# Tuning a nanobody against heptaprenyl diphosphate synthase component 1

The target, heptaprenyl diphosphate synthase component 1 from Oceanobacillus: MTARLDIYHLKELLREKMRHAYLYKHIEKPILDQAKLILLTEIIDETSLTTSQKESYIITAMLVQVALDTHEKVPATSKVDEDKGRKVAGQLNVLAGDYYSGLYYLLLSEMKEIVLIHKLANAIKEINENKMKLYYNEASTFEDYLNILTNIESLLITSVANYVDNNAYESIYREWILTNCLLREKQNYLQYGNSLLIDAGFHYTDKENKEDVLAIVNEKIGGSLQKLSLFMENYANKETILGQAIQELLKENSTLAEEG

The starting binder, a nanobody: DVQLVESGGGLVQAGGSLRLSCAASGFTFSNFAMYWGRQAPGKGREWVSGITGIRISTAYASSVKGRFTISRDNAKNTLYLQMNNLKPEDTALYYCAREDLTNEGSFYWGQGTQVTVSS

The site is mostly helical. The target offers nonpolar surface at Tyr8, Ile38, Trp176, Ile241, Ala245 and Leu249, negative charge at Glu248 and Glu252, and loop residues Arg4, Asp6, Glu239 and Thr240. Below, residues belong to the binder unless marked as the target's, and numbering is sequential along each chain. All structures and binding changes here are computed predictions, not measurements.

## CDR2 and CDR3

Problem: What does I54F+E99D, in CDR2 and CDR3, do to the starting design?

Solution: It ranks lower, so the start remains the running best. Ile54 originally lies against target Arg4 and Asp6, while Glu99 forms a salt bridge with target Lys11. The variant cannot be placed reliably; phenylalanine may be too bulky, or aspartate too short.

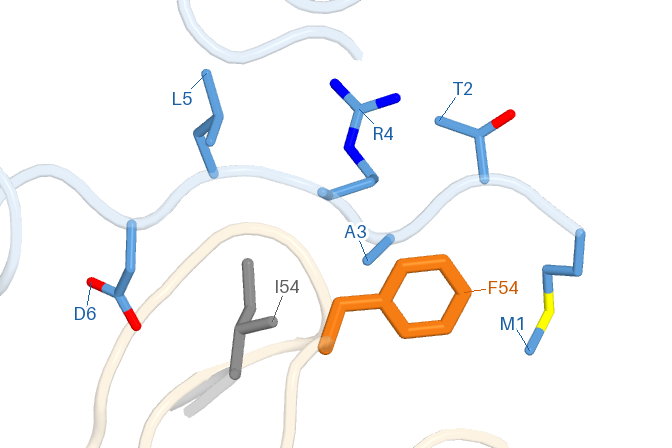
I54F near target Arg4 and Asp6, with the old side chain gray, the new one orange and target residues blue. Throughout, dashed lines are the polar contacts of just the one model drawn; only those that persist from model to model count as bonds in the text.

Problem: How does G53A+L101F+T102S fare in the same loops?

Solution: It is a poorer predicted binder. Before editing, Gly53 grazes target Asp6, Leu101 nestles against target Ile38 and Ile241, and Thr102 meets target Leu249 and Glu252. The new arrangement is uncertain, but a rigid ring may not fit leucine's space.

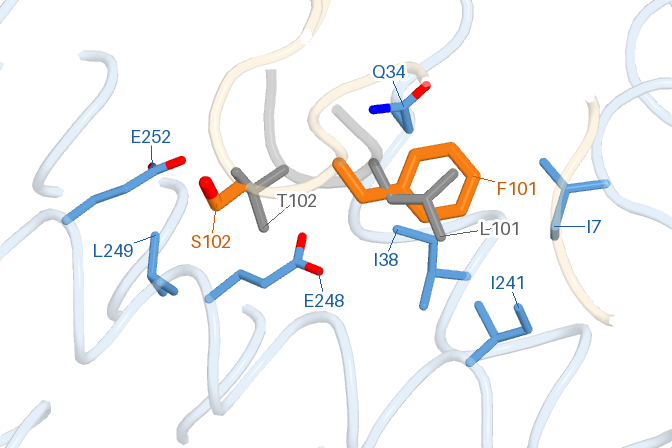
L101F+T102S overlaid on the earlier pose, near target Ile38, Ile241, Leu249 and Glu252.

## CDR1 and its neighbouring loops

Problem: What follows from N31W+T102I, in CDR1 and CDR3?

Solution: The pair is predicted to strengthen binding and is carried forward. Asn31's hydrogen bonds to target Arg4 and Glu239 give way to a tryptophan ring spanning those residues and target Thr240 and Ile241. Ile102 trades threonine's contacts for target Trp176. Burying more nonpolar surface probably helps, though neither edit is tested alone.

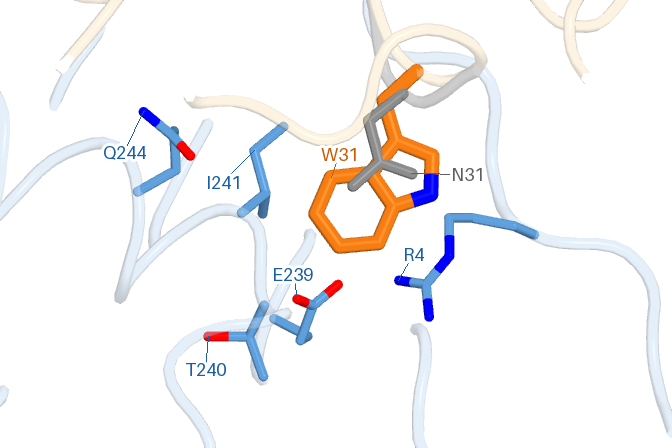
N31W beside target Arg4, Glu239, Thr240 and Ile241.

Problem: How does F27H+L101G, again in CDR1 and CDR3, compare with the running best?

Solution: It ranks far lower. Phe27 rests on target Gln244, and Leu101 sits among target Ile38, Ile241, Gln244 and Ala245. No dependable complex emerges for the variant, but glycine would leave that largely hydrophobic space empty.

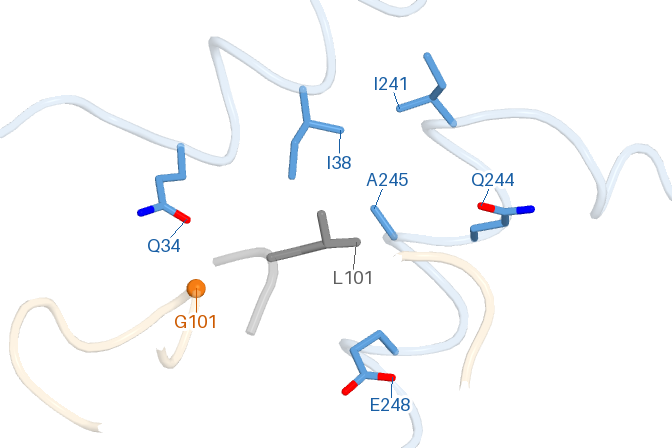
L101G among target Ile38, Ile241, Gln244 and Ala245.

Problem: What about I54M+N103V, in CDR2 and CDR3?

Solution: Predicted binding weakens sharply. Ile54 contacts target Arg4 and Asp6, whereas Asn103 only brushes target Glu252. With the variant's placement unresolved, the contacts do not explain so large a drop.

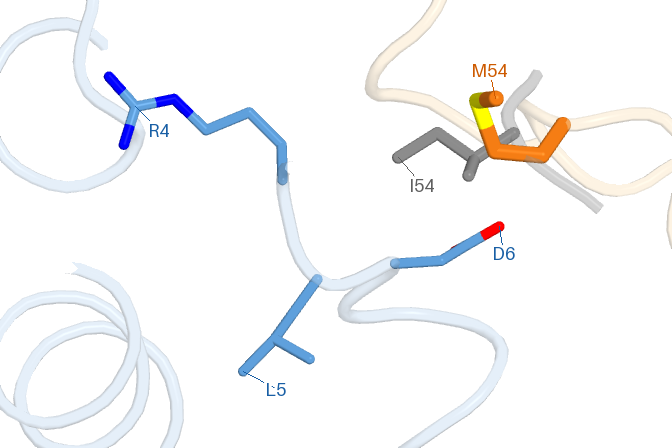
I54M beside target Arg4, Leu5 and Asp6.

Problem: Where does W31R+R98K, in CDR1 and CDR3, rank?

Solution: Far lower. The edits replace Trp31's broad ring and Arg98, which forms a salt bridge with target Glu248. The new geometry is unclear, but Arg31 might repel target Arg4, and lysine may not reproduce arginine's reach.

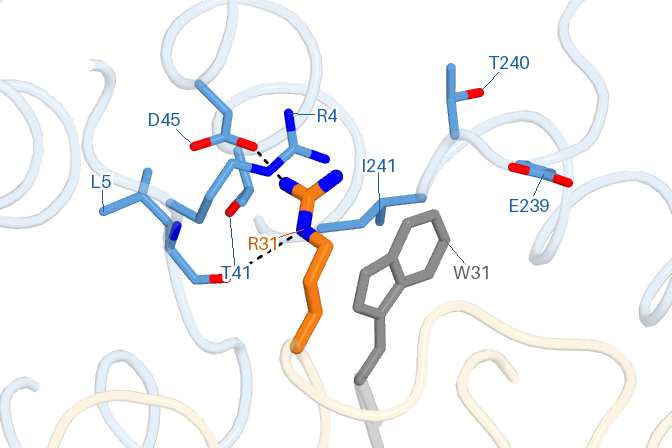
W31R near target Arg4, Glu239 and Ile241.

Problem: What is the effect of F27K+T28Y+E99P in those loops?

Solution: The result is a much poorer predicted binder. In the running best, Phe27 contacts target Gln244, Thr28 hydrogen-bonds to target Glu239, and Glu99 skims target Tyr8 and Lys11. The variant has no trustworthy placement, so disturbed CDR1 contacts and a proline-distorted CDR3 are only possibilities.

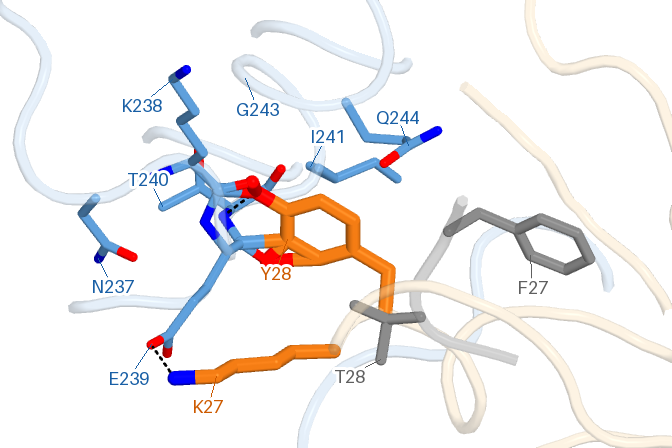
F27K+T28Y near target Glu239 and Gln244.

## Around the target's helices

Problem: How does A33P+D100S, in CDR1 and CDR3, perform?

Solution: It ranks far higher and becomes the running best. Asp100 sits near the similarly charged target Glu252, so neutral serine plausibly relieves repulsion. Pro33 loses alanine's backbone hydrogen bond to target Tyr8 but stays against that residue, now joined by Phe32. Leu101's backbone gains a hydrogen bond to target Glu248, and Ile102 leaves target Trp176 for target Ala245. Either edit, or both, could drive the gain.

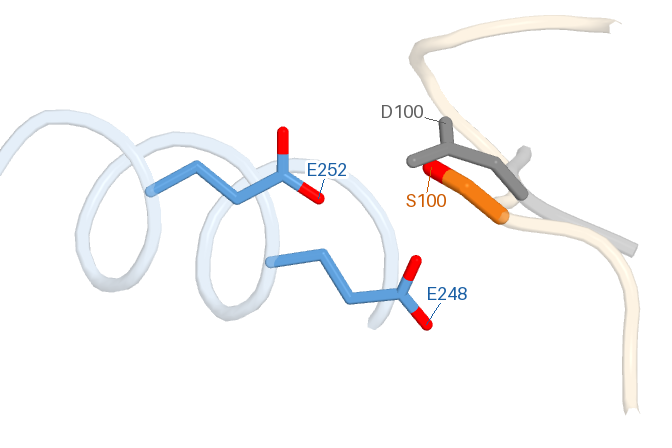
D100S beside target Glu248 and Glu252.

Problem: What does F29L+I56G+E104P, one edit per CDR, produce?

Solution: A better predicted binder, so all three edits stay. Positions 29 and 56 make no lasting target contact before or after. Pro104 still meets target Gln34 but gives up glutamate's salt bridges to target Lys11 and Arg15. Elsewhere, Val2, Gly26 and Phe32 gain contacts with target Glu248, Gln244 and Ile241, respectively. Altered loop shape may seat the binder more closely.

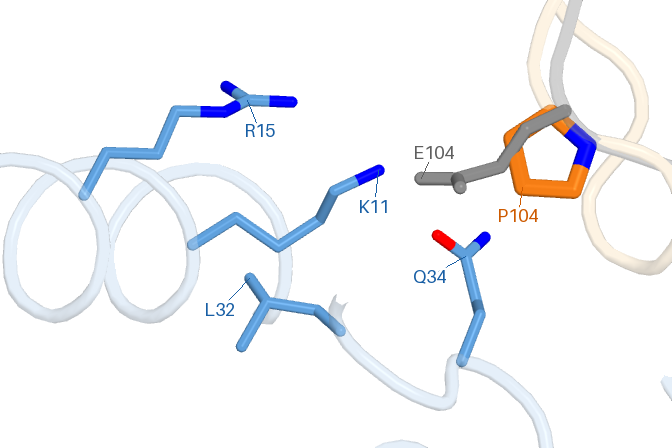
E104P near target Lys11, Arg15 and Gln34.

Problem: What happens with F32R+I102W+P104Y, in CDR1 and CDR3?

Solution: Binding is predicted to weaken greatly. Beforehand, Phe32 touches target Tyr8 and Ile241, Ile102 lies along target Ala245, Glu248, Leu249 and Glu252, and Pro104 meets target Gln34. Added charge and bulk may disrupt this fit, although the variant's own contacts cannot be established.

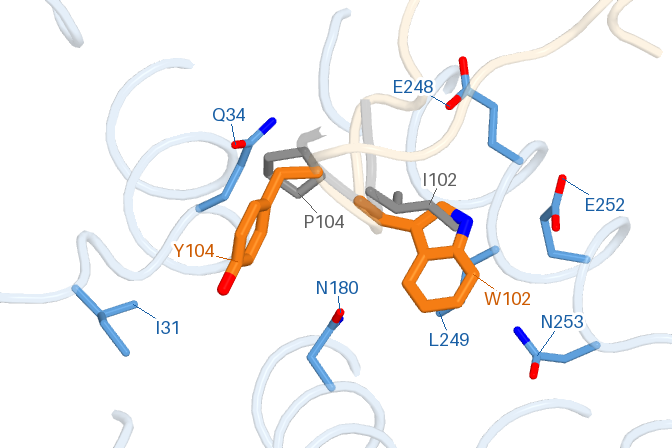
I102W+P104Y near target Gln34, Leu249 and Glu252.

Problem: How does F27R+E99R fare in the same loops?

Solution: This trial ranks far lower. Arg27 and Arg99 press against target Gln244 and Tyr8, respectively, which their predecessors only graze. However, Asp1 and Val2 lose their packing against target Lys251 and Glu248, and Gly26 loses its hydrogen bond to target Gln244. The long side chains may unseat that edge of the binder.

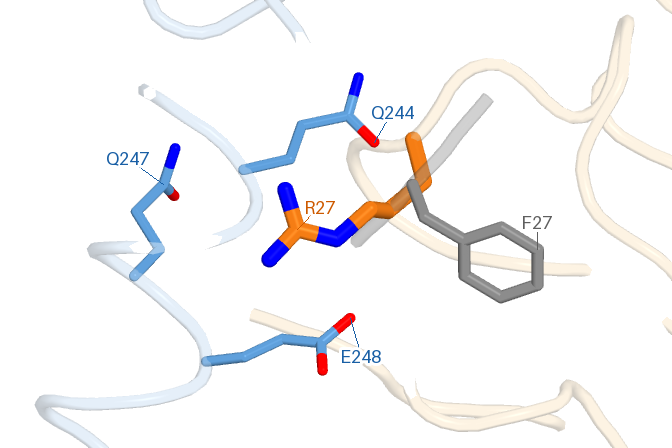
F27R beside target Gln244, Gln247 and Glu248.

Problem: What does W31Q+N103R, in CDR1 and CDR3, change?

Solution: It is predicted to weaken binding. Arg103 turns asparagine's hydrogen bond with target Glu252 into a salt bridge, and Gln31 hydrogen-bonds to target Gln244. Yet tryptophan's broad packing disappears, as does Phe32's contact with target Ile241. The polar gains apparently fail to compensate.

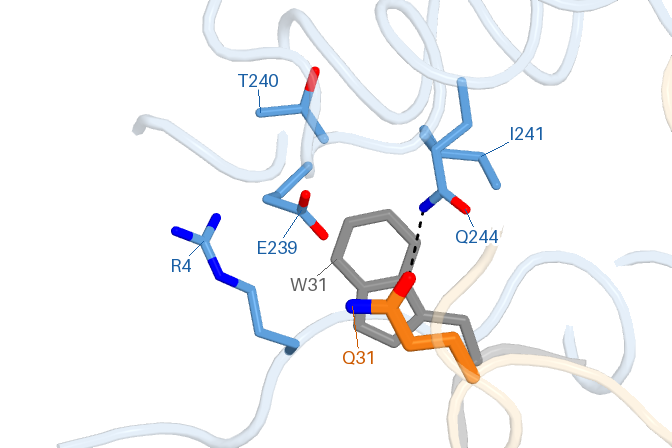
W31Q near target Arg4, Glu239, Ile241 and Gln244.

Problem: Where does P33M+R98V leave those loops and the design?

Solution: The design ranks far lower. Pro33 rests against target Tyr8, and Arg98 pairs with target Glu248. The variant's binding mode is undetermined, but valine cannot form that salt bridge, and methionine may crowd the tyrosine.

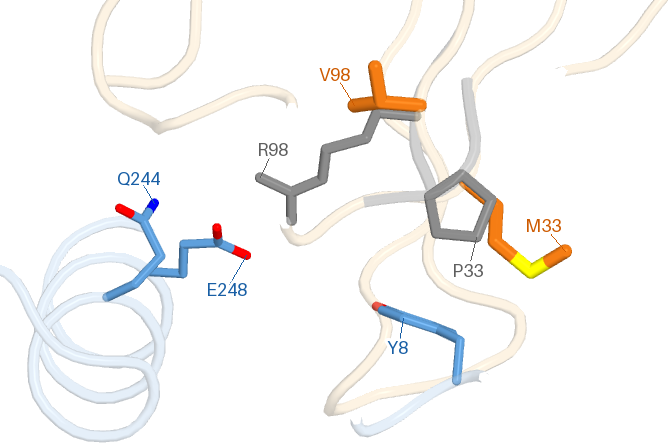
P33M+R98V overlaid on the earlier pose, near target Tyr8, Gln244 and Glu248.

Problem: How does P33A+S100K+I102T, also in CDR1 and CDR3, compare?

Solution: It is a far poorer predicted binder. Lys100 replaces serine's glancing contacts with a salt bridge to target Glu252, and Ala33 keeps contact with target Tyr8. However, Phe32 leaves that tyrosine, and Leu101 loses its hydrogen bond to target Glu248. Thr102 reaches target Trp176, Leu249 and Glu252 but lacks isoleucine's packing against target Ala245 and Glu248. Complementary charge seems insufficient to offset these losses.

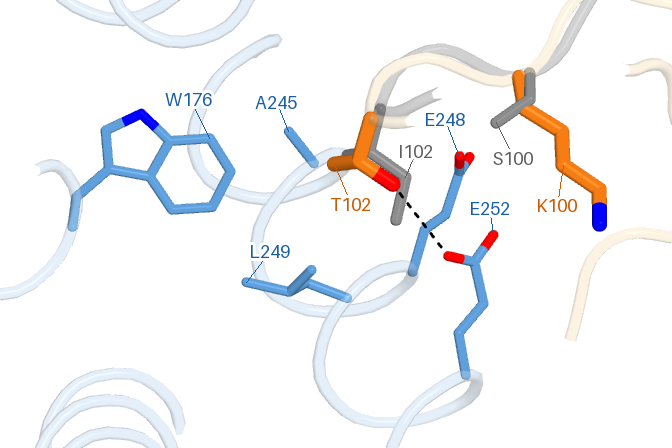
S100K+I102T near target Trp176, Ala245, Glu248 and Glu252.

## The whole interface

The overall best design carries F29L+N31W+A33P+I56G+D100S+T102I+E104P. It ranks far higher than the start, with a confidently modelled interface.

Its sequence: DVQLVESGGGLVQAGGSLRLSCAASGFTLSWFPMYWGRQAPGKGREWVSGITGIRGSTAYASSVKGRFTISRDNAKNTLYLQMNNLKPEDTALYYCARESLINPGSFYWGQGTQVTVSS

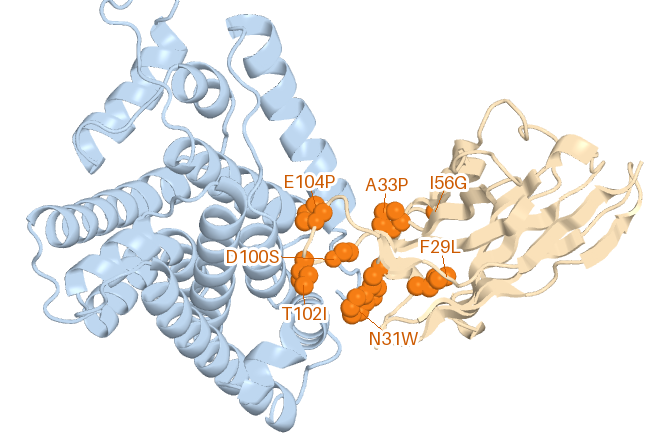
The final complex, with the target pale blue, the binder pale orange and side chains that differ from the start as orange spheres.

The predictions favor broad nonpolar contact: a large aromatic at binder position 31 across the target's loops, Phe32 and Pro33 against target Tyr8, and aliphatic Leu101 and Ile102 over target Ile38, Ile241, Ala245 and Leu249. Beside target Glu248 and Glu252, they favor Arg98's salt bridge, hydrogen bonds from Asn103 and Tyr108, and a small neutral residue at 100. Ile54 is best left against target Asp6.

Because edits come in groups, these preferences are inferences. The predictions argue against charge at binder position 100, polar replacements at 27, 31 or 32, bulky rings at 101 or 102, glycine at 101, and sacrificing packing to gain a salt bridge.